# A nanobody against the strands and helical edge of GldD

A tryptophan marks the strand face of this site on GldD, a gliding motility lipoprotein from Flavobacteriaceae. Beside the strands runs a helical edge that mixes charged and nonpolar side chains. All structures and binding effects described here were computed, and none was measured.

Target sequence: MKKIRFSIFIIPFIFLYACTDDVLPKPKAFLRLEYPETLYQKVVSDCPYSFQVSQSSIVEFENNCWMKINYPKLKATIHITYRRVNNNLDEVLREVEKLTFEHTVKADGIGIGQPFENNEGKVYGKIINIEGDVASNLQFHATDSVKNVLYGTLYFDIKPNYDSIIPAIDYIEKDIKNLMESVEWK

Starting nanobody: QVQLVESGGGSVQAGGSLRLSCAASGNTGRIFYVGWFRQGPGKEREGVASIITRDGFTYYTDSVKGRFTISQDNAKNTIYLQMNSLKPEDTAMYFCAGSSFPIFPMLLEEDYAYWGRGTQVTVSS

The predicted pose of the binder on its target:
Amino acid sequence: MKKIRFSIFIIPFIFLYACTDDVLPKPKAFLRLEYPETLYQKVVSDCPYSFQVSQSSIVEFENNCWMKINYPKLKATIHITYRRVNNNLDEVLREVEKLTFEHTVKADGIGIGQPFENNEGKVYGKIINIEGDVASNLQFHATDSVKNVLYGTLYFDIKPNYDSIIPAIDYIEKDIKNLMESVEWK
Amino acid sequence: QVQLVESGGGSVQAGGSLRLSCAASGNTGRIFYVGWFRQGPGKEREGVASIITRDGFTYYTDSVKGRFTISQDNAKNTIYLQMNSLKPEDTAMYFCAGSSFPIFPMLLEEDYAYWGRGTQVTVSS
Repeated sequence: MKKIRFSIFIIPFIFLYACTDDVLPKPKAFLRLEYPETLYQKVVSDCPYSFQVSQSSIVEFENNCWMKINYPKLKATIHITYRRVNNNLDEVLREVEKLTFEHTVKADGIGIGQPFENNEGKVYGKIINIEGDVASNLQFHATDSVKNVLYGTLYFDIKPNYDSIIPAIDYIEKDIKNLMESVEWK
Repeated sequence: QVQLVESGGGSVQAGGSLRLSCAASGNTGRIFYVGWFRQGPGKEREGVASIITRDGFTYYTDSVKGRFTISQDNAKNTIYLQMNSLKPEDTAMYFCAGSSFPIFPMLLEEDYAYWGRGTQVTVSS
């Protein structure tokens, strides 16, 4: 029984393990993603809100009318939280604005806020694009200024290099703008 | 499953320092952010600090800002709370908590799914 036989088996096994950790070229995968023309569909549920999402996305409902809007081909997810507030709306909105601002200031990127107002639909909010290598490059909120608050954040499945995901961020931002424009409170 | 275990509590005189640790085990890839909460005698539990594990973004309640620092060691799956310039008002049971759903708001306990047992911090005058 040759000692070389054990050394050869161990070496290939160690090399394969190291290769799997080092061969996850996540930034390149995002650079090759396709961006199809967006068609929209309404999300219908028992929740006290509705809005439109991309037909190419997959909606997963969570507890308390929270949800995920998955973009499988972009390996990205919009996380939506919903909160019905009782007499503390101003406190909740201040917390949302404070969190957004502090995230922007502590990031490498520059946050660009776009206020949103629809007086007929009673939809008020903001969309923030945060540049750089941050946890979330797009954040938004929508409220009726009375009792309903939606908060959303865009996350990629793998922490990406910012430059490689700019096209995906820009693509999904259009969908977020349409989501905001299509919000209906029930 | 995720388990969170706090350590580093104890007694210290006012003006002193303590470092709390929160060791995470199990499927920790489901934890998106970690928060520290505390419950003082006769008080409701309140948020202290939180950190997003993915990019290190930190948030603090106003009463601890400038005195406490939350940090992480990803190699050890451990979150730290460095507490400096401790006051008698900081006396509390301190809890580590983890959320599997991203931020909003980072210091509300109902947004946290995983909780440790807590570690006692006592600050004497």

Numbering is sequential along each chain and follows no antibody scheme. At the start, the binder's F101 in CDR3 lay against target W66 and its neighbours, F32 in CDR1 met target Y155, and F57 in CDR2 covered the helical edge. Each round began from the best design so far.

## CDR1 and CDR2 between the strands and the helical edge

Round 1 introduced F32L and D55F, and the result was a predicted decline in binding. F32 had touched target Y155, while D55 in CDR2 had hydrogen-bonded to target H103, which phenylalanine cannot do. The variant had no reliable pose, and neither replacement could be blamed alone.

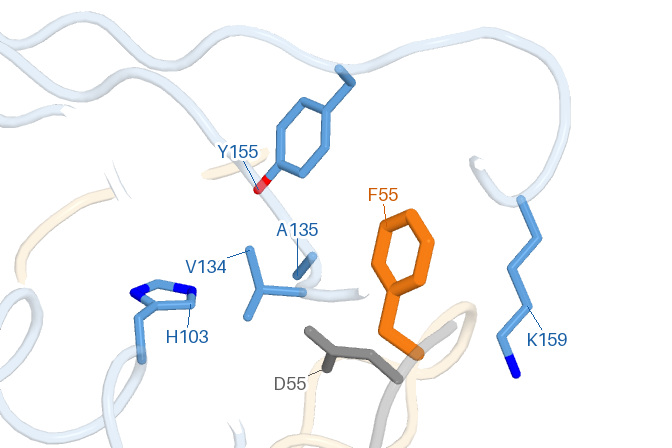
D55F near target H103, A135 and Y155, with the old side chain gray, the new one orange and target residues blue. In every panel, a dashed line is a polar contact in that particular model; some don't hold up in repeat predictions, and the text doesn't count them.

In round 2, F57N likely made the binder looser. The ring had covered target L99, E102, H103 and K106, a surface that a small polar amide probably covers poorly. Again the complex could not be modelled with confidence, and the starting design stayed.

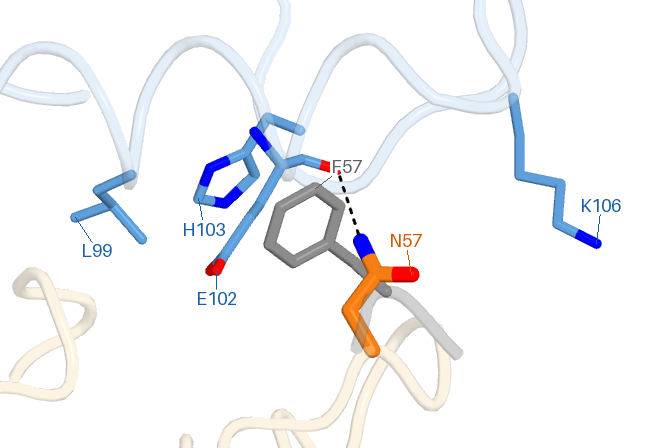
F57N with target L99, E102, H103 and K106.

## The flanks of CDR3 and CDR1

For M106R with L108R, in round 3, predicted affinity improved. The old CDR3 side chains had only grazed target L99 and R83, respectively. R106 formed a salt bridge with target E102, whereas R108 lay against target R83 despite their like charges. The salt bridge was a plausible source of the gain, though it was not isolated. Both replacements were carried forward.

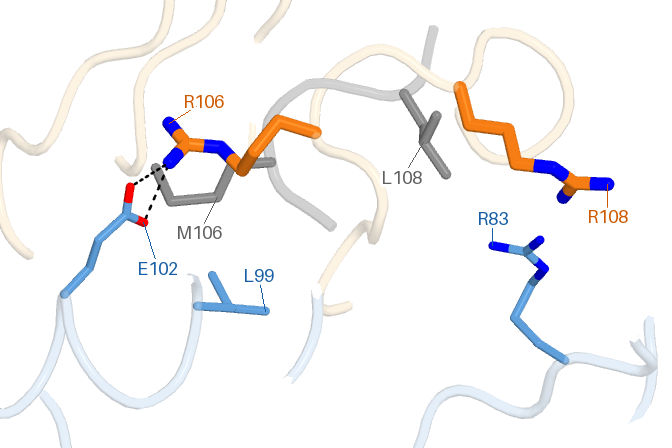
M106R and L108R with target R83, L99 and E102.

Relative to that design, R30S in round 4 made a far better binder in the model. R30 in CDR1 had acquired a hydrogen bond to target T77 and a salt bridge with D157, and serine kept neither. However, the binder's Y33 and I52 now reached target H103, and its R54 met target A135. Removing the long arginine may have let the loops settle better. S30 was kept.

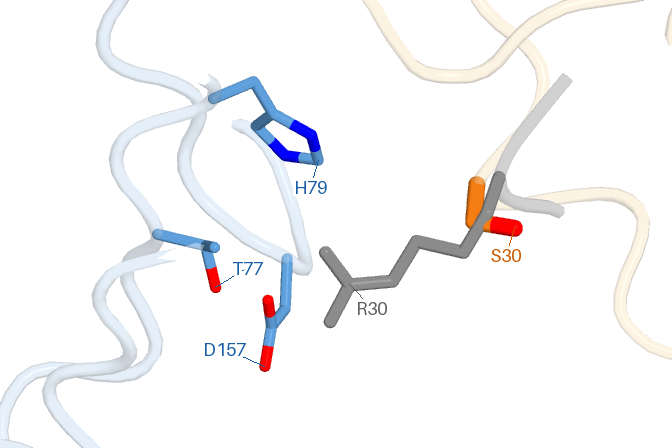
R30S with target T77, H79 and D157.

## Around target H103, Y155 and R83

After F32A and I52L in round 5, predicted affinity was much lower. F32 had rested on target H79 and Y155, and I52 in CDR2 on target H103. Neither new side chain held a lasting contact, and the hydrogen bond from the binder's Y33 to H103 disappeared too.

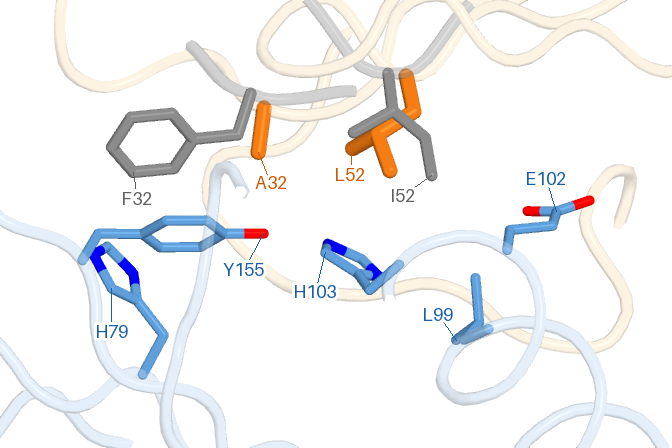
F32A and I52L with target H79, L99, H103 and Y155.

Round 6 introduced F104M in CDR3 and brought a large predicted decline. Methionine retained the backbone hydrogen bond to target R83 and most of the ring's neighbours, including target V96, L99 and Y151, but lost its packing against R83 and V92. The binder's Y33 and I52 also left target H103. A flexible chain may brace this region less well than a flat ring.

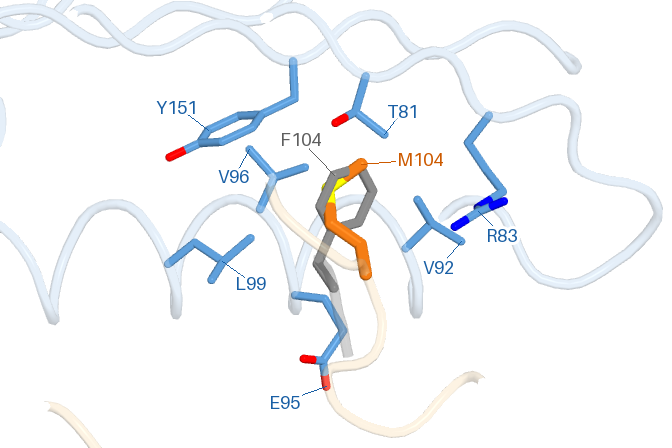
F104M with target R83, V92, V96, L99 and Y151.

Alone, I52L in round 7 likely made the binder much looser. Leucine still touched target H103, but the binder's Y33 lost its hydrogen bond there and its P102 left target H79. Isoleucine's branching near the backbone may help position its neighbours. This also meant that round 5 could not be pinned on F32A.

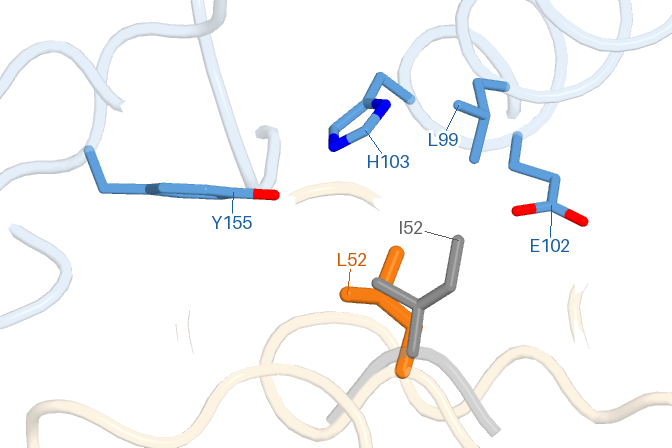
I52L with target L99, E102, H103 and Y155.

For F32W with S99I, in round 8, predicted affinity was severely compromised. Tryptophan enlarged the ring facing target H79 and Y155, and isoleucine added bulk in CDR3 where serine had just brushed target W66. Crowding was possible, but no dependable pose emerged to show it.

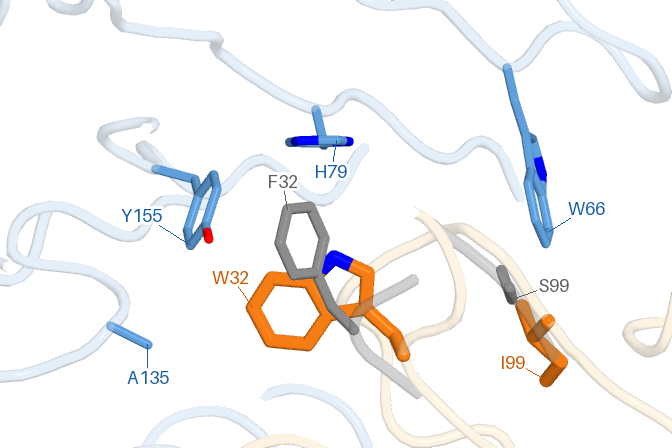
F32W and S99I with target W66, H79, A135 and Y155.

Relative to the best design so far, F32Y in round 9 made a far poorer predicted binder, with no trustworthy pose. The only addition was a hydroxyl on the ring lying against target H79 and Y155. That spot may lack either the room or a partner for a polar tip.

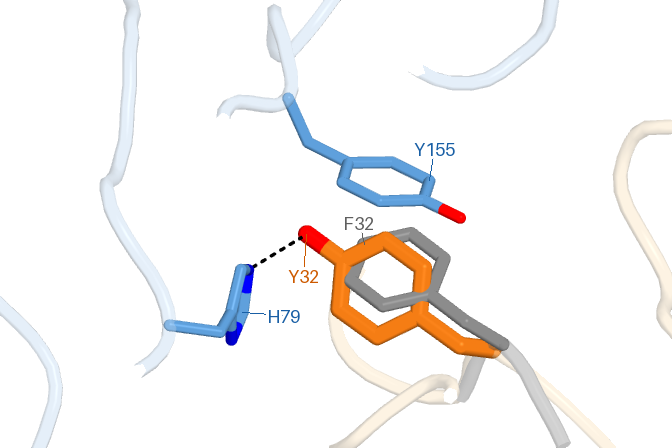
F32Y with target H79 and Y155.

After Y33R in round 10, computed affinity was lower. This CDR1 tyrosine had touched target L99 and hydrogen-bonded to H103. Arginine traded those contacts for a salt bridge with target E102, and the binder's I52 lost H103. A long cation may fit poorly here even when it finds a partner. The round 4 design remained the best so far.

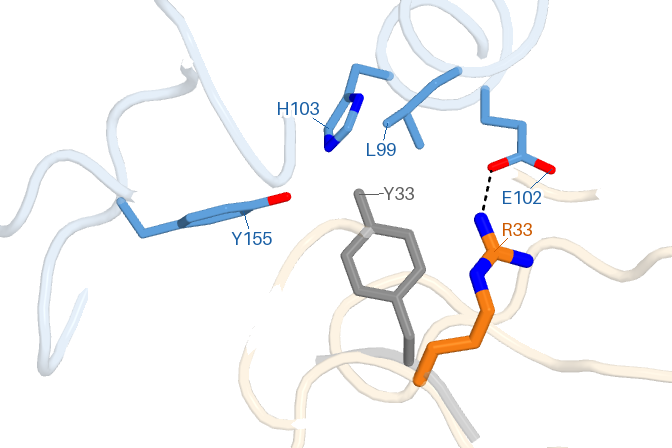
Y33R with target L99, E102, H103 and Y155.

Round 11 introduced Y33T and R108D, and predicted binding improved. Threonine gave up the tyrosine's contacts with target L99 and H103, while aspartate removed a positive charge from beside target R83. Neither engaged the target steadily. The pose shifted, bringing the binder's D55 into a hydrogen bond with target Y155 and its F57 back onto target L99. Relief of repulsion or the smaller residue at 33 could have helped, and both replacements were carried forward.

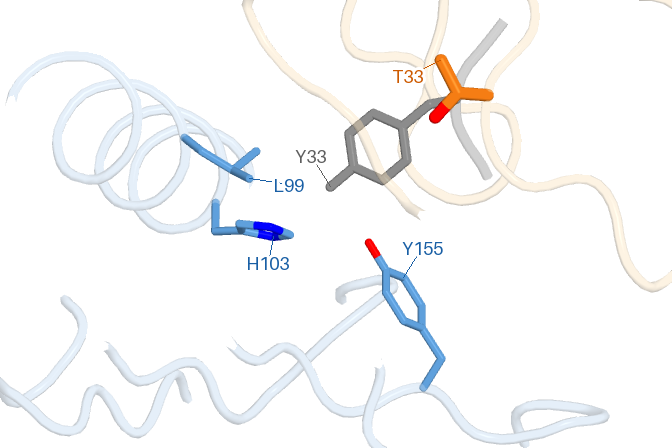
Y33T with target L99, H103 and Y155.

## CDR2 and the CDR3 tip, from target Y155 to W66

In round 12, D55Y likely made the binder much looser. Tyrosine preserved the contacts with target A135 and Y155, including the hydrogen bond, and also reached H103. However, the binder's R54 lost its hydrogen bond to the backbone of target F156, so the larger ring may have displaced its neighbour.

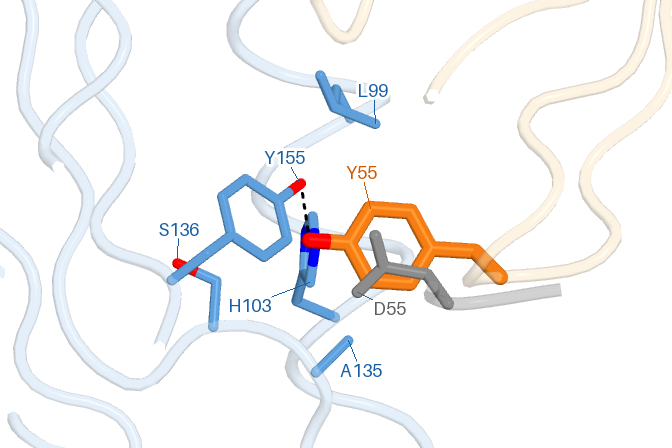
D55Y with target H103, A135 and Y155.

For F57V with F101R, in round 13, predicted affinity was badly compromised. Valine kept target E102 and H103 but fell short of L99 and K106. F101 had spanned target E62, W66, M67, K68, H79, I80 and T81, of which arginine retained only E62 and W66. Either loss of aromatic coverage could have mattered.

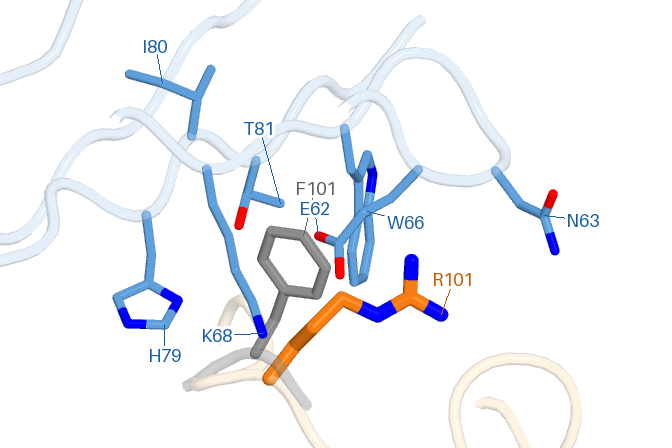
F101R with target E62, W66, K68, H79, I80 and T81.

Relative to the best design so far, I103P in round 14 made a far poorer binder in the model. Isoleucine had leaned on target W66, and proline did not. The binder's S100 also lost its hydrogen bond to target K68, and its F101 left target T81, suggesting that proline's constrained backbone reshaped the CDR3 tip.

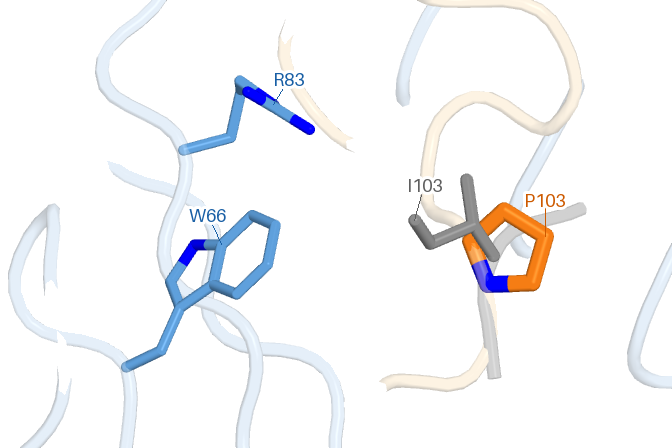
I103P with target W66 and R83.

After F101P and I103V in round 15, predicted affinity was much lower. Valine still met target W66, as isoleucine had, but proline at 101 kept only W66 from the ring's broad footprint. That made F101P the likelier cause, although it was not tested alone.

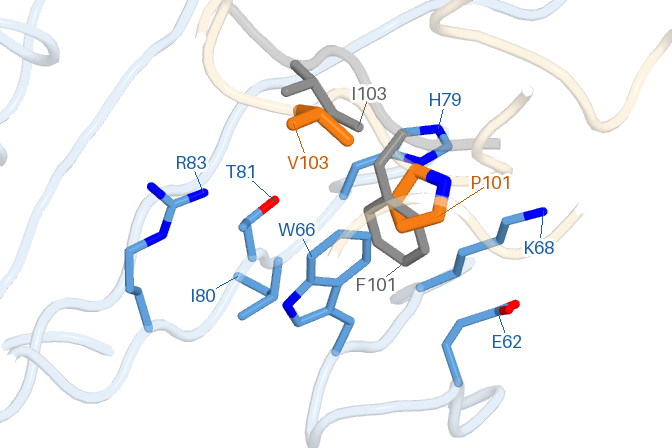
F101P and I103V with target E62, W66, K68, H79 and T81.

Round 16 introduced S100K and I103P, with a steep predicted decline. Serine had hydrogen-bonded to target E62 and K68, which lysine merely skimmed, and proline again missed target W66. Since I103P alone had already given a large drop, lysine's share was unclear.

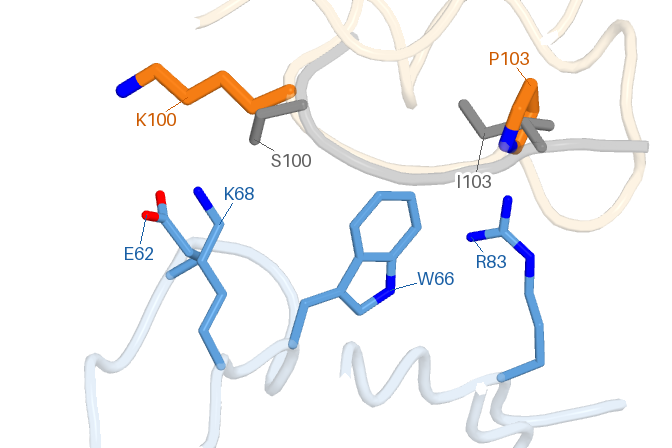
S100K and I103P with target E62, W66, K68 and R83.

## The rings of CDR2 and CDR3

In round 17, F57R with P105L likely made the binder much looser. Arginine exchanged the ring's broad helical contact for a salt bridge with target E102. Leucine in CDR3 lost the proline's contacts with target E95 and K98, and the binder's R54 and D55 lost their hydrogen bonds to target F156 and Y155. The new charge pair apparently could not make up for these losses.

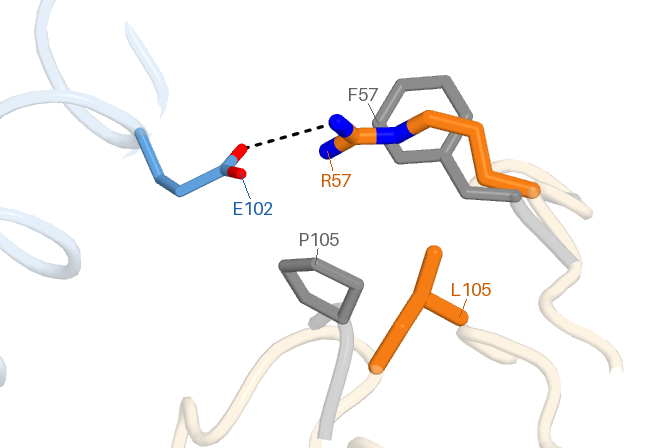
F57R and P105L with target E102, the old binder laid onto the new pose.

For F101M with F104A, in round 18, predicted affinity was sharply compromised. Methionine covered much of the strand patch but missed target E62 and M67. F104 had lain across target K98, L99 and E102 in the shifted pose, whereas alanine only grazed L99. Both probably filled their sites less well, though their effects were not separated.

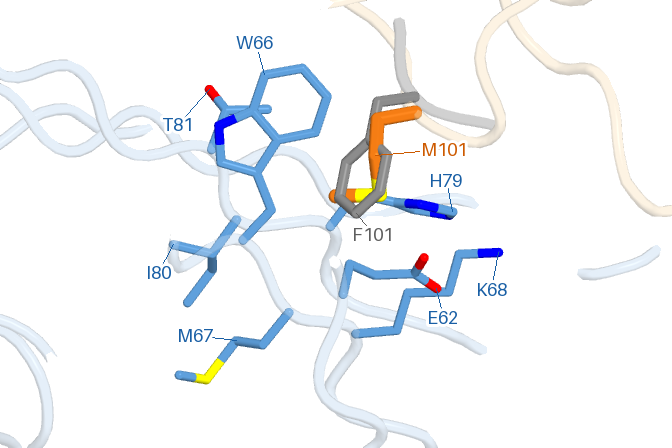
F101M with target E62, W66, M67, K68, H79, I80 and T81.

## What the target wants

The best design overall came from round 11. It carried R30S, Y33T, M106R and L108D, had a confidently modelled interface, and was predicted to bind far better than the start.

Final nanobody: QVQLVESGGGSVQAGGSLRLSCAASGNTGSIFTVGWFRQGPGKEREGVASIITRDGFTYYTDSVKGRFTISQDNAKNTIYLQMNSLKPEDTAMYFCAGSSFPIFPRLDEEDYAYWGRGTQVTVSS

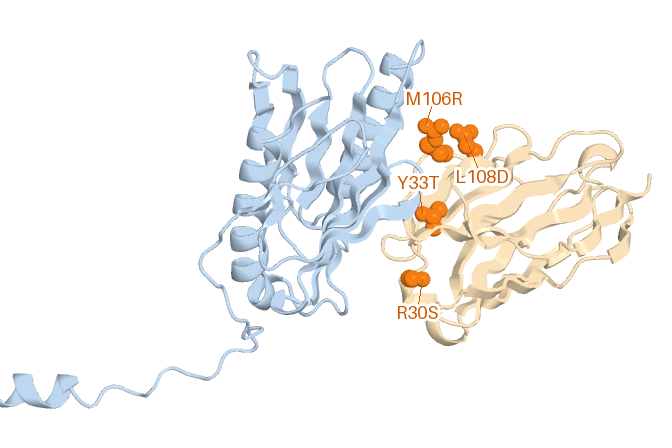
The final complex, with the target pale blue, the binder pale orange and side chains that differ from the start as orange spheres.

On the strands, the predictions favored binder F101 across the patch around target W66, flanked by a small hydrogen-bonding S100 and a nonpolar I103. Target H79 and Y155 were met by binder P102 and by F32, where even an added hydroxyl was disfavored. Binder R54 and a compact D55 supplied hydrogen bonds at target F156 and Y155.

On the helical edge, the predictions favored phenylalanine at binder 57 and 104, with P105 alongside and isoleucine retained at 52. The charge pairs in the final model joined binder R106 to target E95 and binder D111 to target R83. Serine at binder 30 was favored without any steady contact, as was the combination of T33 and D108.

The predictions argued against shrinking the central rings, putting proline at binder 103, adding bulk at 55, or trading broad packing for a salt bridge to target E102. The evidence for binder positions 100, 101 and 105 came only from paired replacements and was less certain.